# Side-chain substitutions at a nanobody interface with a TonB C-terminal domain

The target is a TonB C-terminal domain-containing protein from *Acidihalobacter ferrooxydans*.

Target sequence: MPGVIQQERAHRVAMYMREVDGILGHSLRIQRVQDEAAKMKEAGHPVPLSTGWCDAVAVVRYDGKVVGVRDTQCASQELESEMRRAIMNASPLPPPPLIDHKEAYVYVRLYAPVATPGVDGN

Starting nanobody, numbered sequentially along the chain: EVQLVESGGGLVQPGGSLRLSCTASGMIYSDNRMGWYRQAPGNQRELAATIPEYGIPYYADSVKGRFTISRDKNTVYLQMNSLKPEDTAVYYCHLRDVSFTEGASNYWGQGTQVTVSS

Predicted starting complex, target first:
Amino acid sequence: MPGVIQQERAHRVAMYMREVDGILGHSLRIQRVQDEAAKMKEAGHPVPLSTGWCDAVAVVRYDGKVVGVRDTQCASQELESEMRRAIMNASPLPPPPLIDHKEAYVYVRLYAPVATPGVDGN
Amino acid sequence: EVQLVESGGGLVQPGGSLRLSCTASGMIYSDNRMGWYRQAPGNQRELAATIPEYGIPYYADSVKGRFTISRDKNTVYLQMNSLKPEDTAVYYCHLRDVSFTEGASNYWGQGTQVTVSS
Repeated sequence: MPGVIQQERAHRVAMYMREVDGILGHSLRIQRVQDEAAKMKEAGHPVPLSTGWCDAVAVVRYDGKVVGVRDTQCASQELESEMRRAIMNASPLPPPPLIDHKEAYVYVRLYAPVATPGVDGN
Repeated sequence: EVQLVESGGGLVQPGGSLRLSCTASGMIYSDNRMGWYRQAPGNQRELAATIPEYGIPYYADSVKGRFTISRDKNTVYLQMNSLKPEDTAVYYCHLRDVSFTEGASNYWGQGTQVTVSS
């Protein structure tokens, strides 16, 4: 039977990660609006953004400052760039639990939705 | 201790199919990715496909449309269709597990040979 302390620690991490997922989802939405507008201005017409799943590991200091993004893997390089910016722009995040003067490794998995129909079929 | 057990390799003719499977056992955190890497003689080990526990898989361009990765908890499958001689390699099961306090850990299977030859 897992110990009560181990269950409590896992619960605290799970709650933290749900909170961070919400914050990062919002940050990604903002980033995608900005990127779509910038691409439209440069091109003179709408340019669809890539869609798909993204995985990354956010490195979060004990006080919530994001000090790095590791191991980004997304459906495209464009999404990888957006994901990194969205994570960094969300700094500071809430202070991670279980961390004292060190860094947490926060697994992030987000979906970047279809903004317009794409030719490549993301 | 984490262990990866692979099966399903073999010899097949071009255009044929194989199905690989891999089961992970031992201590596994909830934030992980399983997949398959391959290494042909004289080449570096390269990603073929990877899939998180819940979500959409990722594929290398060289296998898109021909390979399908799927997963049921700690078991990952690779369906390989329309096989080409270029797919000949040792295929390694891979588990990437992320610890909130300790970082990422990578685990590898012993490898299974896939040979595509007339």

All structures and binding outcomes described here are computed predictions rather than measurements.

## Contacts of the CDR loops

Grafting D31M and R96S onto the starting design, which serves as the first lead, greatly loosens its predicted grip. Binder D31 in CDR1 originally rests against target Y107, while binder R96 in CDR3 forms a salt bridge with target D71. The mutant cannot be placed reliably. Serine's inability to keep that bridge is a plausible cause, although the two substitutions are not separated.

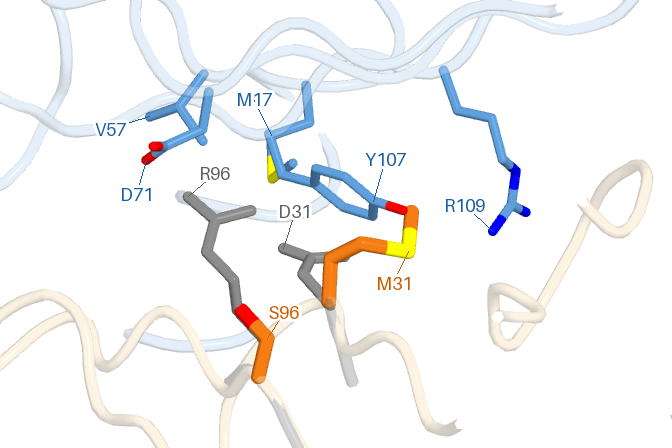
D31M and R96S on the earlier pose near target Y107 and D71, with old side chains gray, new ones orange and target residues blue. Dashes in these pictures mark polar contacts in a single prediction; the text goes by what most predictions agree on, which may be fewer bonds.

The modelled effect of T50L with F100K is strongly unfavorable, leaving no dependable binding geometry. Binder T50 in CDR2 only grazes target Q73, but F100 in CDR3 nestles among target V13, Y16, P96, P97, I99 and A104 and shares a backbone hydrogen bond with target Y105. A lysine charge would probably be costly in such nonpolar surroundings.

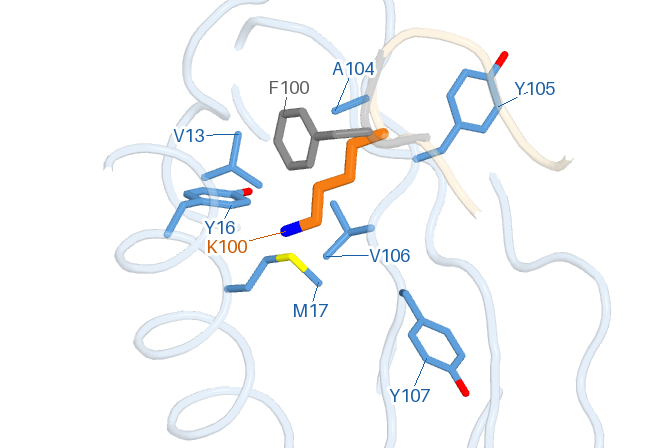
F100K on the earlier pose, near target V13, Y16, M17 and A104.

What P52I with G103R does to predicted binding is reduce it sharply, and the complex becomes uncertain. Binder P52 in CDR2 lies against target R109, and G103 in CDR3 skims target Y105. Both substitutions change backbone preferences and may distort their loops.

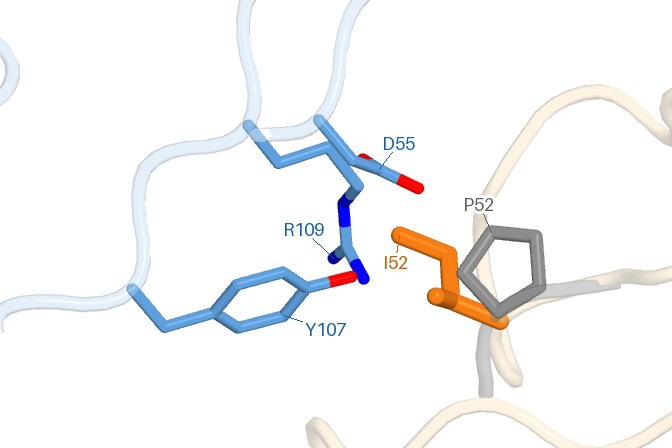
P52I on the earlier pose, near target D55, Y107 and R109.

With D31V and T101L, the binder is predicted to perform like the current lead. Valine keeps the contact with target Y107, suggesting that it needs no charge. In CDR3, leucine turns threonine's glancing contacts into packing against target L98. This brings no net gain, and neither substitution is kept.

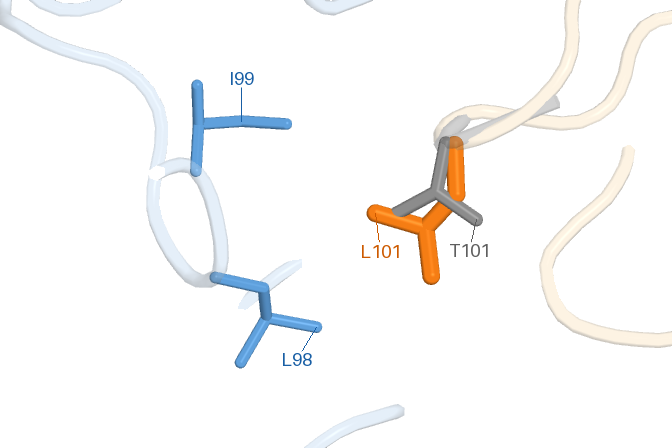
T101L beside target L98 and I99.

In terms of computed binding, Y54D with R96K is a step backward, with no well-defined pose. Binder Y54 in CDR2 hydrogen-bonds to target R109 through backbone, which aspartate could in principle preserve. Lysine retains the charge of binder R96 but lacks its flat guanidinium group, so charge alone may not satisfy target D71.

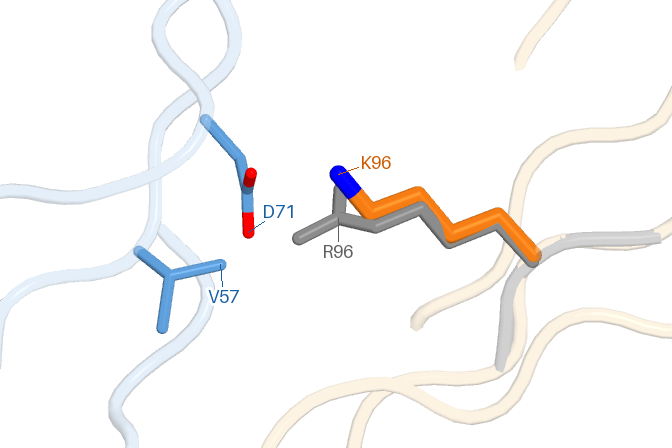
R96K on the earlier pose, near target V57 and D71.

The R33F and T101E mutant is a far worse predicted binder than the current lead and finds no convincing placement. Phenylalanine cannot reproduce the salt bridge to target D55 or the hydrogen bond to target Q73 made by binder R33 in CDR1. Glutamate meanwhile puts a charge near target L98, I99 and E103. Either change could be responsible.

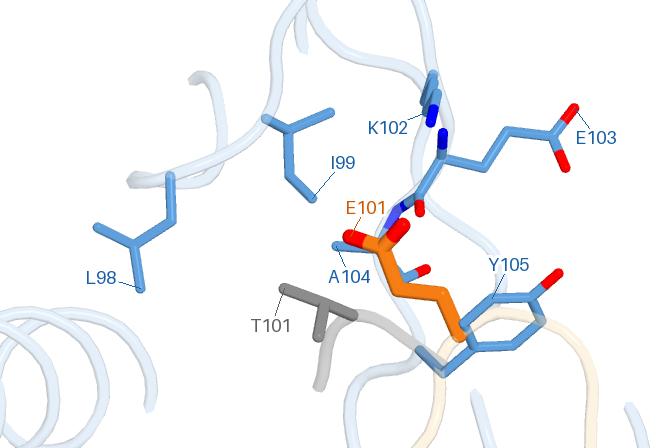
T101E on the earlier pose, near target L98, I99, E103 and Y105.

Grafting D31N and R33L onto the current lead leaves its predicted grip essentially unchanged. Asparagine touches target M17 as well as Y107, whereas leucine gives up the bridge to target D55, and binder R96 loses its bridge to target D71. New hydrogen bonds may compensate, joining binder Y37 to target Q73, binder I56 to target R109 and binder R96 to the backbone of target D71. Binder R33 thus appears replaceable in this setting, but the lead stands.

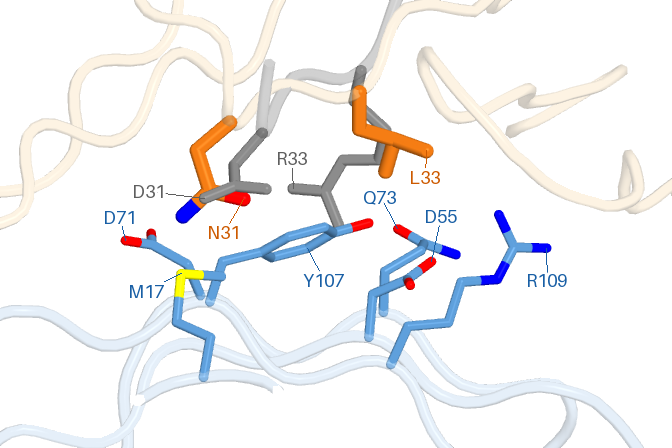
R33L and D31N among target M17, D55, Q73 and Y107.

## CDR2 and the flanks of CDR3

The computed effect of Y54R with I56Y, both in CDR2, is favorable, and this mutant becomes the current lead. Arginine preserves the backbone hydrogen bond to target R109, despite bringing like charges together. Tyrosine takes over isoleucine's contact with target W53. Its broad ring may suit the tryptophan better, though the contacts do not show which substitution helps.

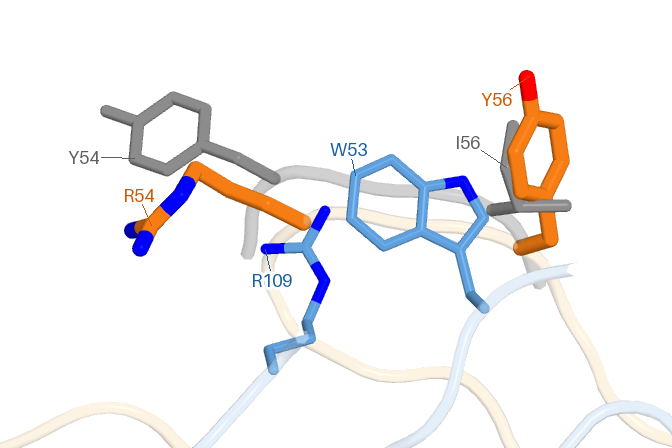
I56Y and Y54R beside target W53 and R109.

What S99G with G103L does to modelled binding is weaken it greatly, leaving the pose unresolved. Both original CDR3 residues only brush target Y105, so lost contacts explain little. Moving a glycine from one side of binder F100 to the other may change how the loop presents it.

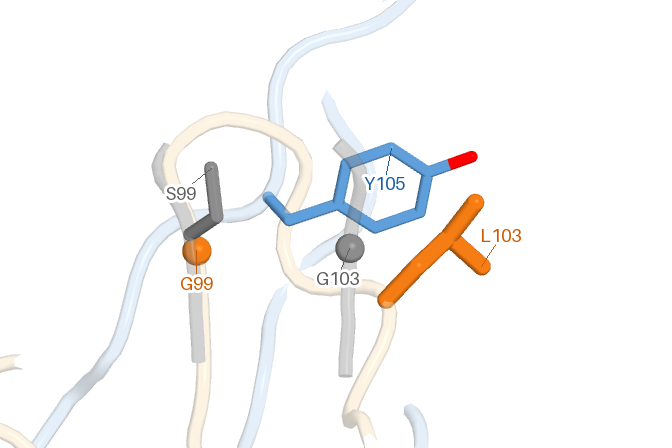
S99G and G103L on the earlier pose, near target Y105.

Carrying R96V and G103W, the binder falls far short of the current lead in prediction and has no trustworthy placement. Valine cannot pair with target D71, while tryptophan adds considerable bulk near target Y105. Both positions have featured in earlier losses, so the blame cannot be divided.

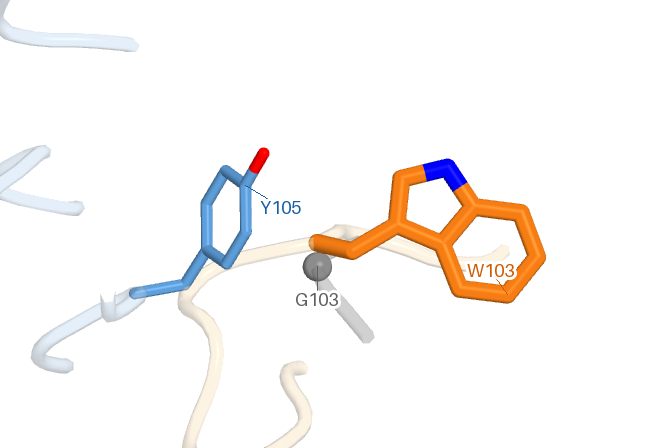
G103W on the earlier pose, near target Y105.

For predicted binding, R33Y with G103F is a large step backward, again without a settled complex. Tyrosine forfeits arginine's bridge to target D55, although the leucine mutant tolerated that loss. Every replacement of binder G103 has accompanied a severe decline, suggesting that the loop needs glycine's small size or backbone freedom.

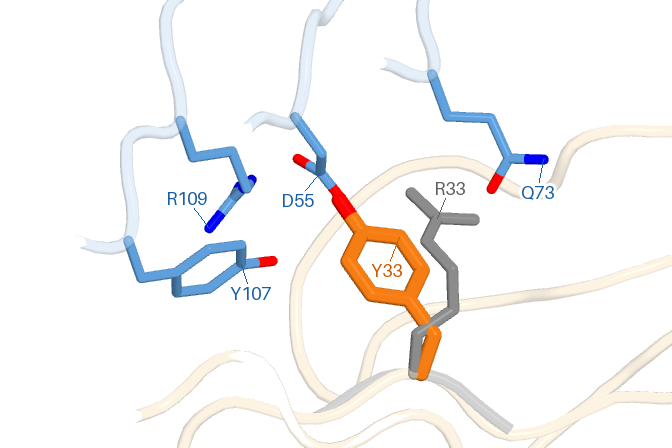
R33Y on the earlier pose, near target D55, Q73, Y107 and R109.

The P52D and P57I mutant is a far better predicted binder and becomes the current lead. Where binder P52 had only fleeting contacts with target D55 and Y107, aspartate sits against the oppositely charged target R109. Binder position 57 has no lasting contact before or after. The pose shifts: binder D31 bridges to target R109, and binder R33 and framework L47 meet target W53. Binder R33 leaves target Q73, and binder R54 loses its backbone hydrogen bond. Charge complementarity may drive the gain, as may reshaping CDR2 by removing two prolines.

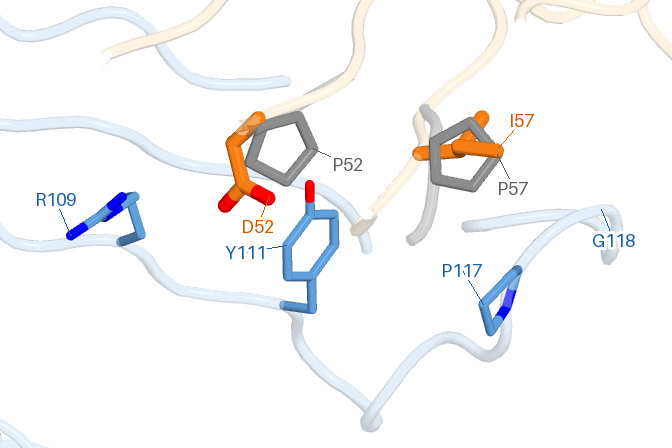
P52D and P57I near target R109 and Y111, with the old binder laid onto the new pose.

Grafting S99Y and T101V onto the current lead markedly loosens its predicted grip, and no credible pose emerges. The original residues only graze target Y105, so contacts offer little explanation. A bulky ring and a more hydrophobic branched side chain flanking binder F100 might disturb the loop.

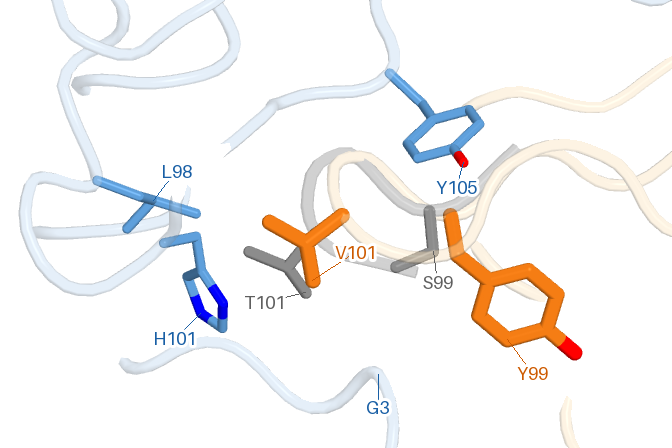
T101V and S99Y near target L98, H101 and Y105.

## CDR1 and the tip of CDR3

The predicted effect of D31M with D97E is favorable, and both substitutions pass into the current lead. Binder position 31 trades its contact with target Y107 and its bridge to target R109 for packing on target M17, a suitably nonpolar partner. Binder position 97 in CDR3 makes no sustained contact in either form. Binder Y58, R96 and V98 gain contacts with target G52, D55 and Y105, respectively, while binder D52 and F100 lose some packing. Since D31M is accommodated here, the first mutant's loss more likely reflects R96S, though the background differs.

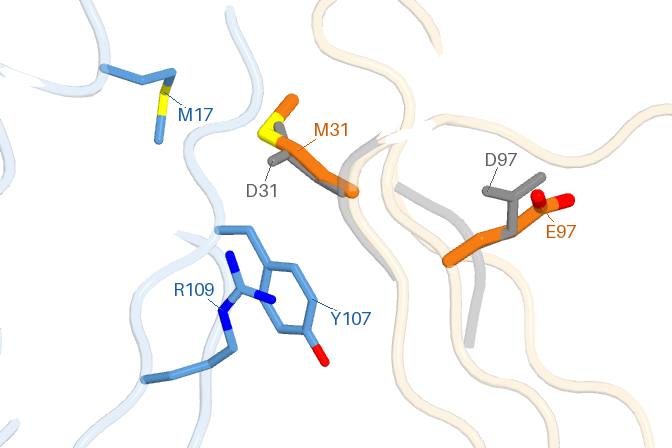
D31M and D97E, with target M17, Y107 and R109.

What F100L with S105L does to computed binding is essentially nothing, so neither is retained. Leucine keeps most of phenylalanine's packing, including that on target V13, Y16 and M17, and the backbone hydrogen bond to target Y105. Binder position 105 in CDR3 remains without a steady partner. The pocket seems to need hydrophobic bulk, but not necessarily a ring.

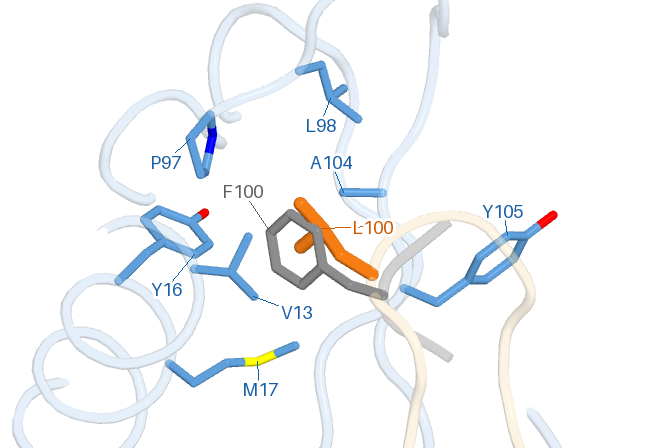
F100L among target V13, Y16, M17, P97, L98 and A104.

With R33E and Y56F, the binder is predicted to underperform the current lead by a wide margin, and its position is indeterminate. Binder R33 now packs on target W53, bridges to D55 and hydrogen-bonds to Q73 and Y107. Glutamate would probably repel that aspartate. Binder Y56, now against target Y111, loses only a hydroxyl and seems the lesser suspect.

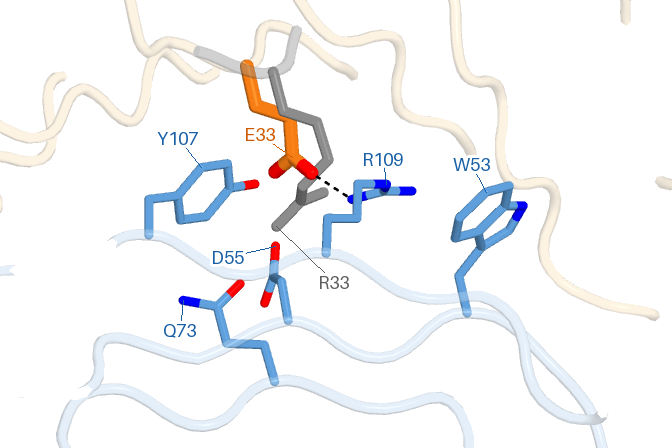
R33E near target W53, D55, Q73 and Y107.

In terms of modelled binding, N32E with T101Q is a major setback, yielding no reliable arrangement. Binder N32 in CDR1 lightly touches target Y107 and R109, and binder T101 rests on target H101. Longer polar side chains may fit poorly, but these modest contacts do not account for so large a loss.

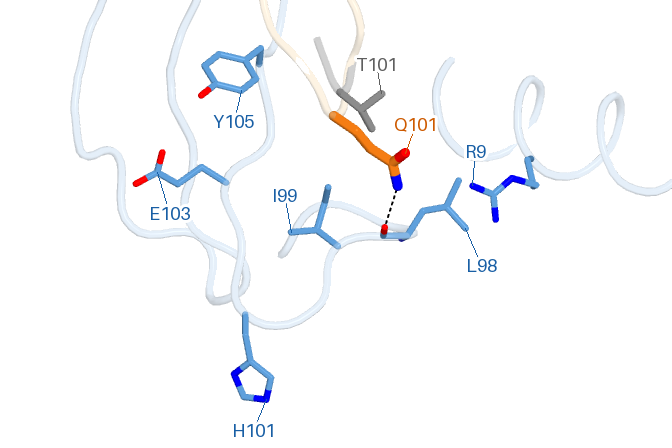
T101Q near target L98, I99, H101 and E103.

## Around target W53, D55 and D71

The Y58N and R96S mutant is a much poorer predicted binder than the current lead. Binder Y58 in CDR2 covers target G52, W53 and Y111, whereas asparagine just reaches target W53 and A75. Binder R96 bridges to target D55 and hydrogen-bonds to the backbone of D71, which serine merely grazes. The pose shifts, and binder L47 and Y56 also lose their packing. Shortening both side chains apparently removes aromatic and electrostatic support together.

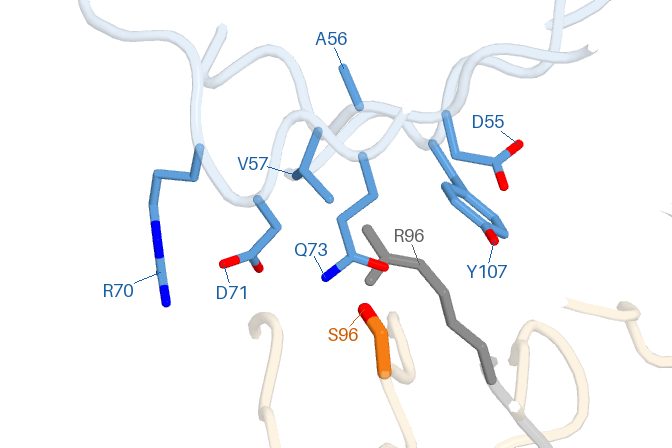
R96S near target D55, V57, D71 and Q73.

Grafting R33T and R96P onto the current lead severely loosens its predicted grip, and the mutant cannot be positioned with any assurance. Both arginines that pair with target D55 are gone, and proline may also strain the base of CDR3. The lead is retained.

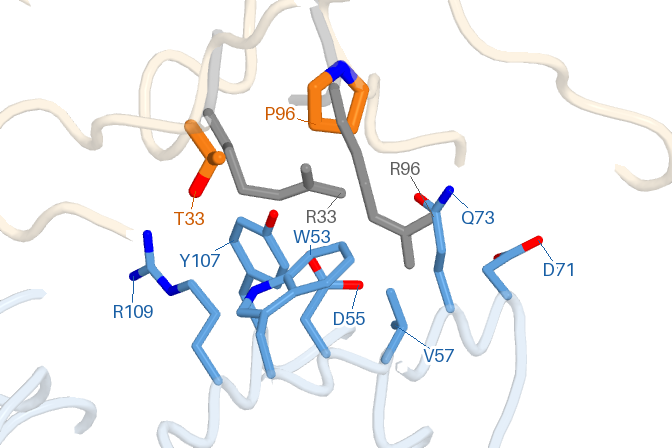
R96P and R33T on the earlier pose, near target W53, D55, D71 and Q73.

## The interface as a whole

The best design carries D31M, P52D, Y54R, I56Y, P57I and D97E. It is predicted to bind far better than the starting nanobody, through a confidently modelled interface.

Final sequence: EVQLVESGGGLVQPGGSLRLSCTASGMIYSMNRMGWYRQAPGNQRELAATIDERGYIYYADSVKGRFTISRDKNTVYLQMNSLKPEDTAVYYCHLREVSFTEGASNYWGQGTQVTVSS

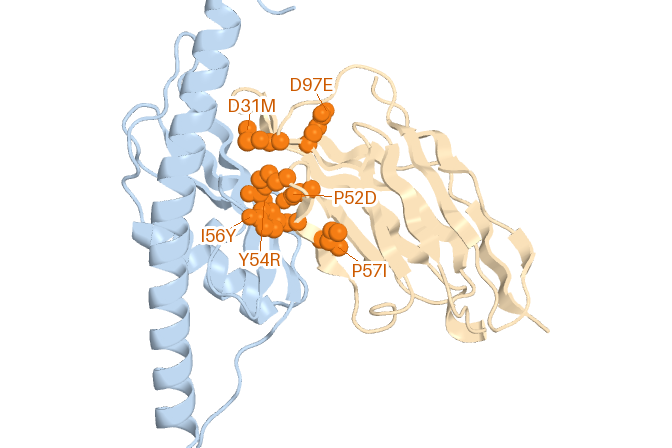
The final complex, with the target pale blue, the binder pale orange and side chains that differ from the start as orange spheres.

The predictions favor a hydrophobic residue, phenylalanine or leucine, at binder position 100, packed among target V13, Y16, M17 and P97 and hydrogen-bonded through backbone to target Y105. Binder M31 and V98 extend this nonpolar surface onto target M17 and V57, respectively. Aromatic residues at binder positions 56 and 58, with L47, cover target W53 and Y111.

Among charged contacts, they favor arginines at binder positions 33 and 96, facing target D55 and D71, and acidic residues at binder positions 52 and 53, which both bridge to target R109 in the final model. Binder R96 has no tolerated replacement among those tried, even lysine, whereas R33 accepts leucine in one setting.

The predictions argue against burying a charge at binder position 100, placing an acid at 33, shortening Y58, or replacing S99 or G103. Because every substitution is tested alongside another, these preferences remain inferences about individual positions.